Client: The target is Alpha-L-arabinofuranosidase B arabinose-binding domain-containing protein, and the binder is a 69-residue minibinder.
Target sequence: MTRRPADGTPNFGIPVADGVTPYRLRSHNVADRYIRHWEFRGRIDANVTAPADSQFRIVTGLAGTGTVSLESTSNPGYYLRHKNYEIWVERNDGSTLYRNDASFFRPAGLADSTGVSFESFNFAGRYLRHDEQLLYVQVPSTATDRADATFHLE
Starting binder sequence: MTKYEELKEMIKQFNENFKEISSEYVDEKEREEILAKHFVRGADQMLTVFKENNMTLEEFIETFKEVIQ

Predicted complex (target, then binder):
């Protein structure tokens, strides 16, 4: 049985993740910076000269077909996941907890509907966002928070 | 980690996020919408755990009590 999101929201408007095409995720409000990993920590940086560090494959979410997961191109089998509210790139250990932590709904960007945001599967109302250069999952309380949680696929 | 330990962490996360939504979403209408999502998604996640682990209601209640001591 394909599991739908608990709030009844289907993912019909989200393209099926092909699992092959690498994407960069450009920050909406710091437009020269991209999501990347450095020493396994998720962050945003400009001038990422090792391209695979800022490239992620968008796959069917590890927690179910209603979500996506973001697999590092440079570390196959490693995904962006939240851990203690921080975003890290870590190896899939097969646990239910890991799969939930690495799964996100992908609504329209909170600050720009042409972009995307990533709502945590297991922390409803928390979004992947940058705070300065580092990535977290946090409640977006302000307009700045919503911009920090908005990204553009490239 | 055992499935029992994973269930305990899931319940803990559910309770922590309930508190976070309640305190951090200032707009009442937005907060109510997020809380509704949280409860519906949480219920669905817990039902999945019950089914996959063939848990009894008593086993679930005991796990819940352990988390919220």
């Amino acid at each position: 049985m394909t599991r739908r999101p608990a709030d009844g929201t289907p993912n019909f408007g989200i393209p099926v993740a092909d699992g092959v095409t690498p994407y960069r995720l450009r920050s909406h409000n710091v437009a020269d910076r991209y999501i990347r990993h450095w020493e396994f920590r998720g962050r945003i940086d400009a001038n990422v000269t090792a391209p695979a560090d800022s490239q992620f494959r968008i796959v069917t979410g590890l927690a179910g077909t209603g979500t996506v997961s973001l697999e590092s191109t440079s570390n196959p089998g490693y995904y962006l996941r939240h851990k203690n509210y921080e975003i890290w790139v870590e190896r899939n250990d097969g646990s239910t907890l890991y799969r939930n932590d690495a799964s996100f709904f992908r609504p329209a960007g909170l600050a720009d509907s042409t972009g995307v945001s990533f709502e945590s599967f297991n922390f409803a109302g928390r979004y992947l966002r940058h705070d300065e250069q580092l990535l977290y999952v946090q409640v977006p309380s302000t307009a700045t928070d919503r911009a920090d949680a908005t990204f553009h696929l490239e | 980690m055992t499935k029992y330990e994973e269930l305990k962490e899931m319940i803990k996360q559910f309770n922590e996020n309930f508190k976070e939504i309640s305190s951090e979403y200032v707009d009442e209408k937005e907060r109510e919408e997020i809380l509704a999502k949280h409860f519906v998604r949480g219920a669905d996640q817990m039902l999945t755990v019950f089914k996959e682990n063939n848990m009894t209601l008593e086993e679930f209640i005991e796990t819940f009590k352990e988390v919220i001591q």
Every structure here is a computed model, and every change in binding is a prediction, not a measurement. Take Q13E/K37Q first, with one swap on each of the binder's first two helices. Should this variant be considered a downgrade from the parent sequence?

Consultant: Yes, a predicted downgrade, so the parent sequence stays as it is. In the parent, binder Q13 hydrogen-bonds to target N122 and packs against F123, while binder K37 pairs its charge with target E119 and lies against D7. The variant has no reliable modelled placement for either new side chain. Glutamine at 37 is uncharged and can't form that salt bridge, which may contribute, but the two swaps aren't separated.

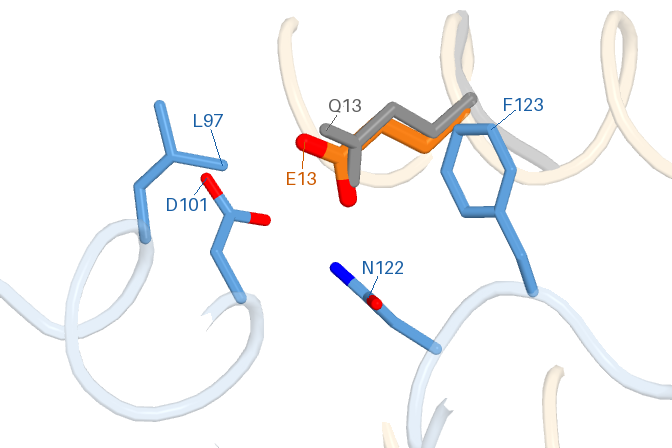
Q13E, with the old side chain in gray, the new one in orange and target residues L97, D101, N122 and F123 in blue; the variant is laid onto the earlier design's pose. Only one of the repeated predictions is pictured each time, with dashes for its possible hydrogen bonds; a bond that most other predictions lack is treated as absent in the text.

Client: Now Q13E/N17H, both on helix 1. Is this variant predicted to strengthen or weaken binding?

Consultant: Predicted to weaken it, and neither swap is kept. Binder N17 does several jobs in the parent: it packs on target F123 and hydrogen-bonds to the backbone of A124 and to the R126 side chain. Histidine is larger and differently shaped, so it may not fill all those roles. Its position isn't modelled with confidence, though, and Q13E could account for some or all of the loss.

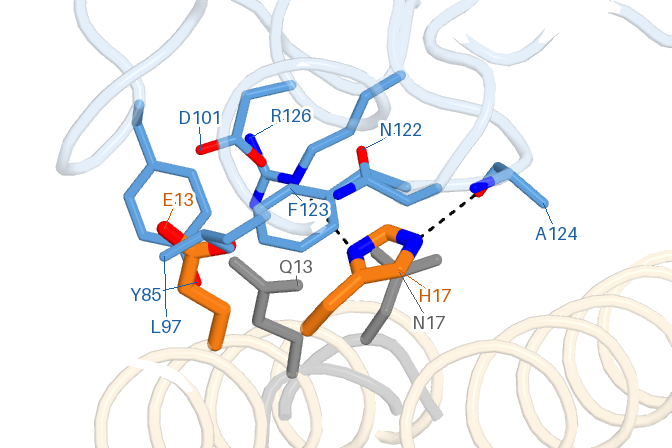
Q13E and N17H, with target residues Y85, L97, D101, N122, F123, A124 and R126.

Client: Does Q45I, on helix 2, strengthen the binding of the binder to the target?

Consultant: Yes, predicted binding gets stronger, and I45 joins the parent sequence. Binder Q45 packs on target F121; I45 packs on both F121 and N122. A nonpolar side chain probably suits the aromatic F121 better than a polar amide does. Elsewhere, binder M10 now packs on target T96 and L97 and Q13 gains a hydrogen bond to D101, while I34 loses its packing on G125.

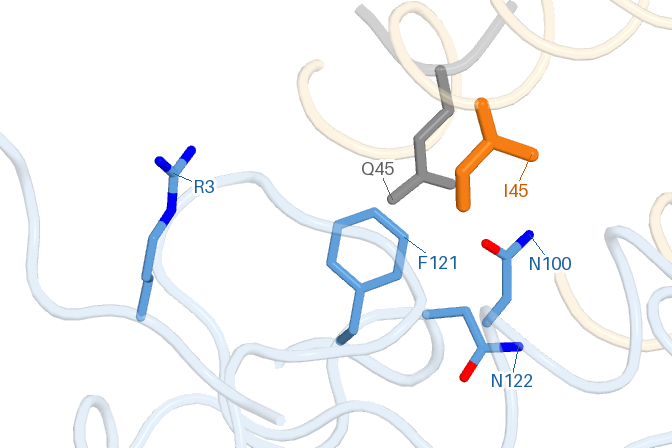
Q45I, with target residues R3, N100, F121 and N122.

Client: Next, I34L, also on helix 2. Does this variant retain, exceed or fall short of the parent sequence's binding?

Consultant: It falls short, by prediction, so I34 stays. Binder I34 makes only light contact with target A124 and G125, whereas L34 packs more firmly on G125. The contacts therefore don't explain the loss. Leucine is the same size as isoleucine but branches differently, so a subtle misfit is possible.

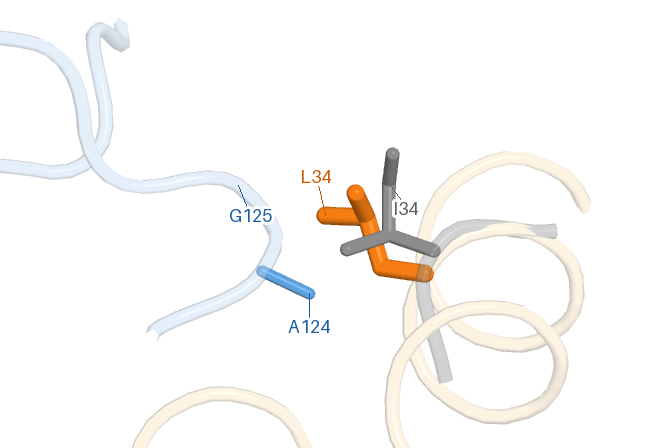
I34L, with target residues A124 and G125.

Client: Choose one label for Y25M/I45N, which pairs a swap in the loop between the helices with one on helix 2: beneficial, detrimental or neutral?

Consultant: Detrimental, with a large predicted loss; the parent sequence is unchanged. Binder Y25 hydrogen-bonds to the backbone of target G125 and packs on V139, and I45 packs on F121 and N122. Neither replacement has a dependable modelled position. Asparagine puts a polar group back where isoleucine met F121, and methionine lacks tyrosine's hydroxyl, so either swap could be responsible.

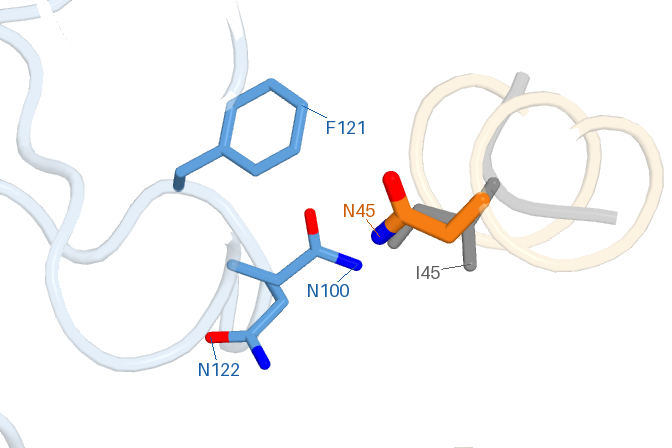
I45N, with target residues N100, F121 and N122.

Client: Consider E20D/R41V, on helices 1 and 2. Is the variant an upgrade or a downgrade from the parent sequence?

Consultant: An upgrade, according to the predictions, and both swaps are carried forward. D20 keeps the salt bridge to target R126 but gives up packing on R126 and V139. R41 had a salt bridge to target E119, a hydrogen bond to the backbone of S120 and packing on F105 and A124; V41 instead packs on F121 and N122. Nonpolar valine may suit F121, yet several contacts disappear, including those of I45 with F121 and N122. The contacts don't clearly account for the gain, or say which swap brings it.

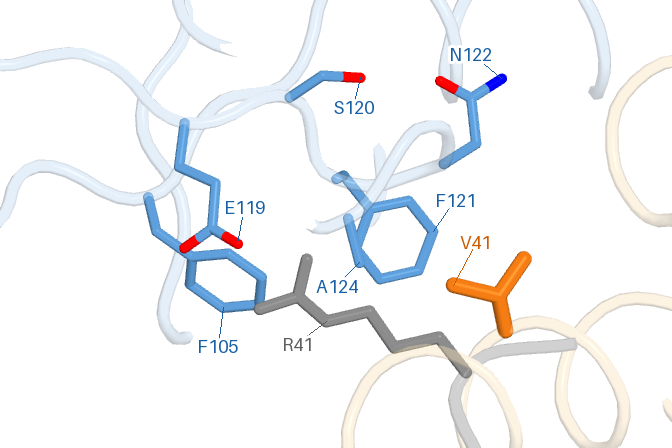
R41V, with target residues F105, E119, S120, F121, N122 and A124.

Client: And E16Q/N53H, on helices 1 and 2: is it predicted to strengthen or weaken binding?

Consultant: Predicted to strengthen it, so Q16 and H53 enter the parent sequence. Binder E16 hydrogen-bonds to target Y85 and packs on F123, while Q16 just grazes Y85. N53 has no lasting target contact, but H53 hydrogen-bonds to T96, which may help. D20 also gains a hydrogen bond to Y85, and E6 packs on T96. The two swaps aren't tested apart.

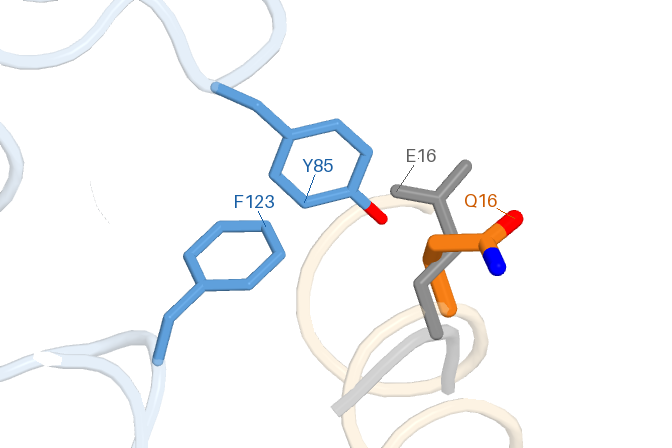
E16Q, with target residues Y85 and F123.

Client: Does Y25F/K37E, in the loop and on helix 2, strengthen binding?

Consultant: No, predicted binding gets much weaker, and both original residues stay. Binder K37 forms a salt bridge with target E119 and packs on F105; a glutamate there would set negative charge against negative charge. Phenylalanine keeps tyrosine's ring but lacks the hydroxyl that can hydrogen-bond to the G125 backbone. Neither new side chain is confidently placed, and the damage can't be divided between them.

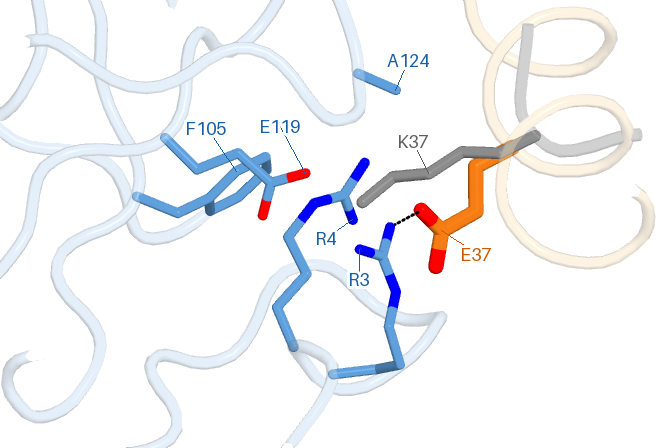
K37E, with target residues R3, R4, F105, E119 and A124.

Client: Take H38Q/D44Y, both on helix 2. Does it retain, exceed or fall short of the parent sequence's binding?

Consultant: It falls far short in the predictions, so neither swap is kept. Oddly, the model shows more contact. Binder H38 only brushes target A124, while Q38 hydrogen-bonds to the backbone of N122 and A124. D44 hardly meets F121, while Y44 packs on T65 and F121 and hydrogen-bonds to the backbone of A63. The contacts don't explain this result.

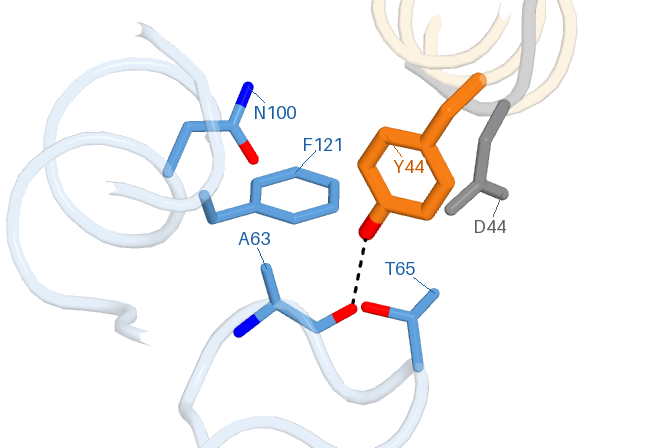
D44Y, with target residues A63, T65, N100 and F121.

Client: E6K, on helix 1: beneficial, detrimental or neutral?

Consultant: Detrimental, with a large predicted loss, and E6 remains. Binder E6 hydrogen-bonds to the backbone of target T96 and L97 and packs on S95, T96 and L97. K6 finds a salt bridge with D93 and still packs on S95 and L97, but the backbone hydrogen bonds go, as does M1's packing on L97. The new charge pair probably doesn't repay those losses.

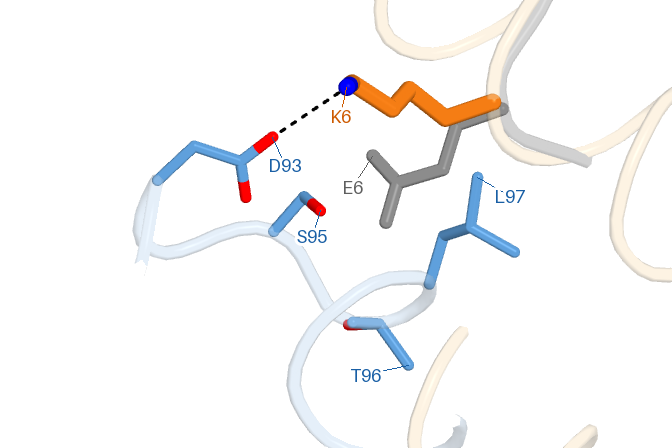
E6K, with target residues D93, S95, T96 and L97.

Client: What about H38Q alone? Is this variant a downgrade from the parent sequence?

Consultant: Yes, a predicted downgrade, and H38 stays. As before, binder Q38 gains hydrogen bonds to the backbone of target N122 and A124 and packs on A124, where H38 has only slight contact. The swap is unfavorable by itself, for reasons the contacts don't reveal.

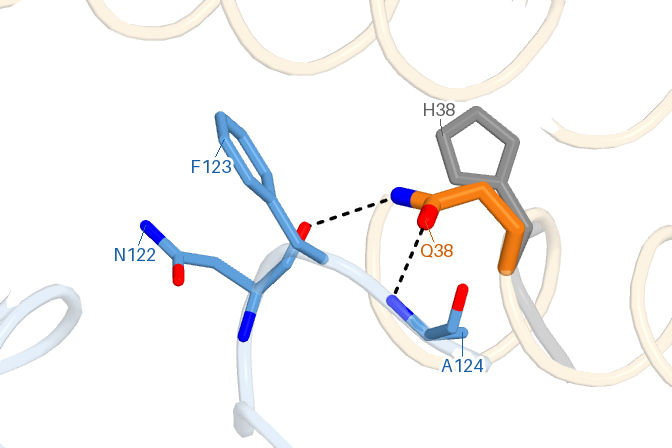
H38Q, with target residues N122, F123 and A124.

Client: Is V49H, further along helix 2, predicted to strengthen or weaken binding?

Consultant: Predicted to weaken it, so V49 is retained. Both valine and histidine touch target T96 only lightly. The visible change is in the neighbors: binder E6 loses its packing on T96 and H53 loses its hydrogen bond there. The bulkier, more polar histidine may disturb that group.

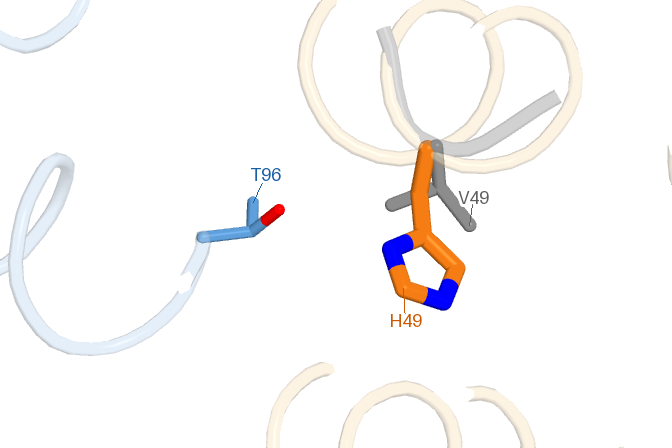
V49H, with target residue T96.

Client: Does E33K/D44Y, again on helix 2, strengthen the binding?

Consultant: No, binding is predicted to get weaker, and the parent sequence stands. Binder position 33 has no steady target contact with either residue. Y44 packs on target T65 and F121, where D44 barely reaches F121. Added aromatic contact doesn't bring a gain here, and the contacts don't show why.

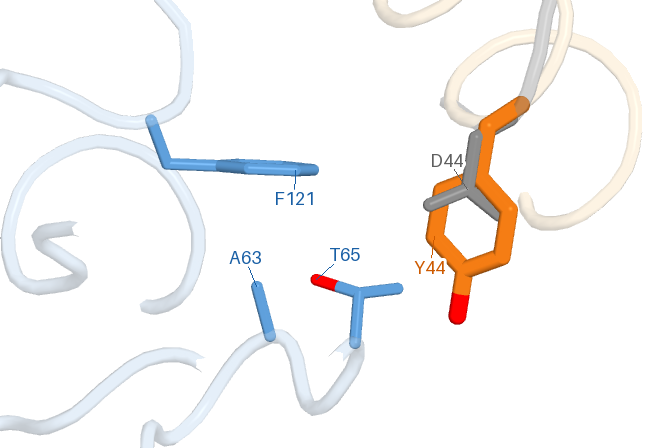
D44Y, with target residues A63, T65 and F121.

Client: Now I34L/V49H, both on helix 2. Does it retain, exceed or fall short?

Consultant: It falls well short, as predicted, and neither swap is adopted. Binder I34 packs on target A124; L34 shifts to G125. H49 does hydrogen-bond to T96 this time, but H53 loses its own bond to T96 and E6 its packing there. One polar contact may simply be replacing another. Each swap was also unfavorable alone, I34L in an earlier parent sequence.

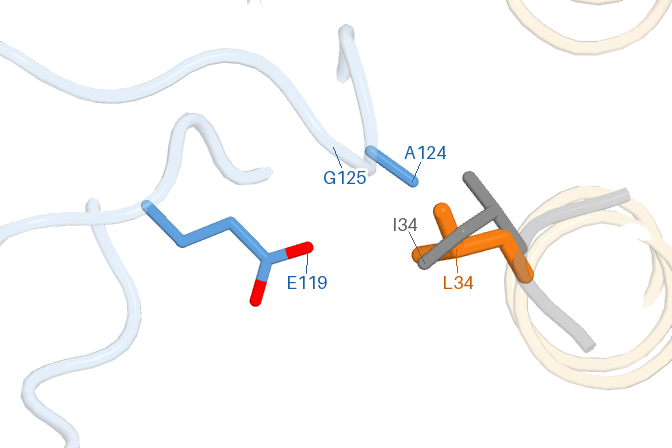
I34L, with target residues E119, A124 and G125.

Client: Label E24L/D44Y, on helices 1 and 2: beneficial, detrimental or neutral?

Consultant: Detrimental, by a large predicted margin; E24 and D44 stay. Binder E24 forms a salt bridge with target R126 and packs on V139. L24 keeps the packing, but an uncharged side chain can't keep the salt bridge, a likely part of the loss. E6 also loses its contacts with T96 and its hydrogen bond to the L97 backbone. Y44 packs on F121 and hydrogen-bonds to the A63 backbone, so its share is unclear.

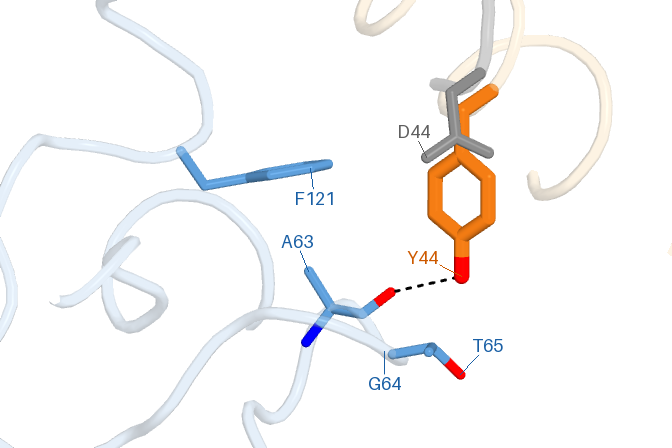
D44Y, with target residues A63, G64, T65 and F121.

Client: Should H38Q/F50A, both on helix 2, be considered an upgrade or a downgrade?

Consultant: A downgrade, and a large one in the predictions; nothing changes in the parent sequence. Binder Q38 again hydrogen-bonds to the backbone of target N122 and A124. Position 50 has no steady target contact before or after, so losing the big phenylalanine may instead weaken the binder's own packing. D20 also gives up its salt bridge to R126. H38Q is unfavorable alone, so F50A can't take all the blame.

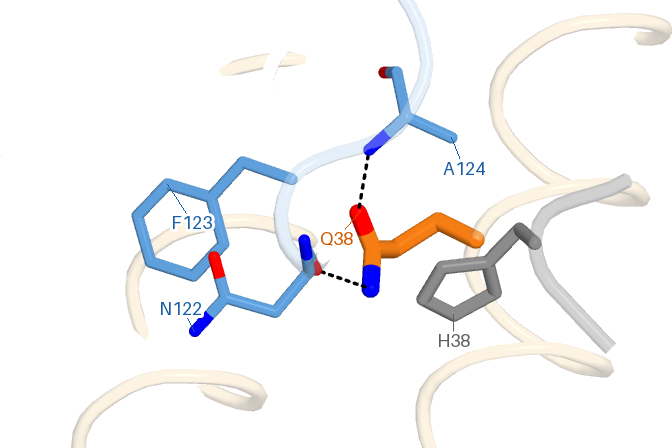
H38Q, with target residues N122, F123 and A124.

Client: Is M10R/I21L, on helix 1, predicted to strengthen or weaken binding?

Consultant: Predicted to weaken it greatly, so M10 and I21 stay. Binder M10 packs on target T96 and L97, and a charged arginine is probably a poor match for nonpolar L97. I21 only skims A124. Neither replacement is confidently positioned, and the swaps aren't separated.

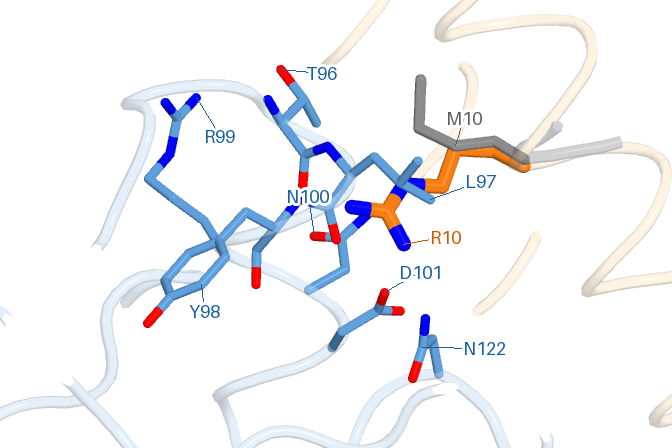
M10R, with target residues T96, L97, Y98, R99, N100, D101 and N122, the variant laid onto the earlier design's pose.

Client: Does V41E/I45V, on helix 2, strengthen the binding?

Consultant: No, predicted binding gets much weaker, and V41 and I45 are kept. Both pack on target F121, and I45 also reaches N100. Glutamate would bring charge to a nonpolar contact, a plausible cause, while valine is merely smaller than isoleucine. Without a trustworthy pose for either, their shares remain unknown.

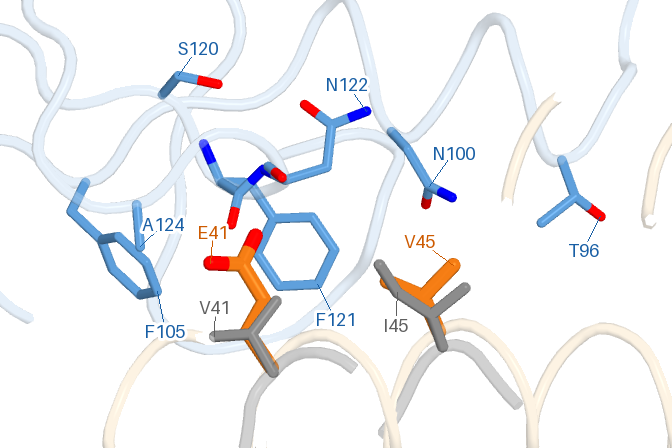
V41E and I45V, with target residues T96, N100, F105, S120, F121, N122 and A124, the variant laid onto the earlier design's pose.

Client: Which sequence do the predictions leave in front?

Consultant: The parent sequence carrying E16Q, E20D, R41V, Q45I and N53H, predicted to bind far better than the starting design.
Final binder sequence: MTKYEELKEMIKQFNQNFKDISSEYVDEKEREEILAKHFVVGADIMLTVFKEHNMTLEEFIETFKEVIQ

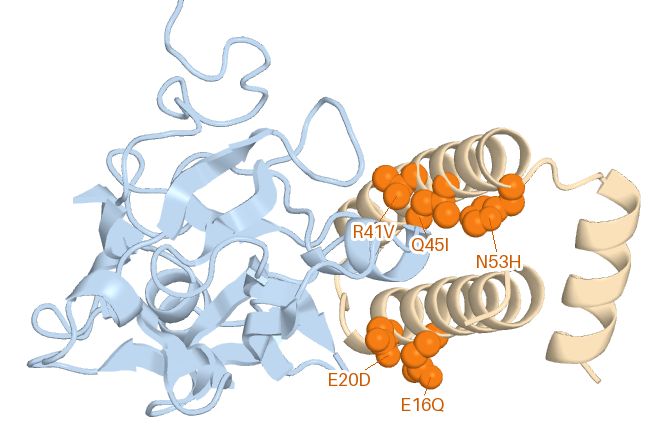
The whole final complex, with the target in pale blue, the binder in pale orange and the side chains that differ from the start as orange spheres.

Client: So what does this target want from a binder?

Consultant: The predictions favor nonpolar side chains facing target F121. Isoleucine at 45 is the clearest case, since it helped alone; valine at 41 arrived with E20D. Near T96 and L97, they favor keeping E6 for its backbone hydrogen bonds and M10 for its packing, though M10R was tried only alongside I21L. H53 may add a hydrogen bond to T96.

Charge should complement the target: acids at 20 and 24 facing R126, and lysine at 37 facing E119. Q13, N17 and Y25 are best left alone, with the caution that their swaps, like those at 24 and 37, were always paired with others.

Avoid E6K, H38Q, V49H and I34L, each unfavorable alone. Be wary of D44Y, which never appeared in a favorable variant but was never tested alone. H38Q also shows that extra modelled contacts don't guarantee stronger predicted binding.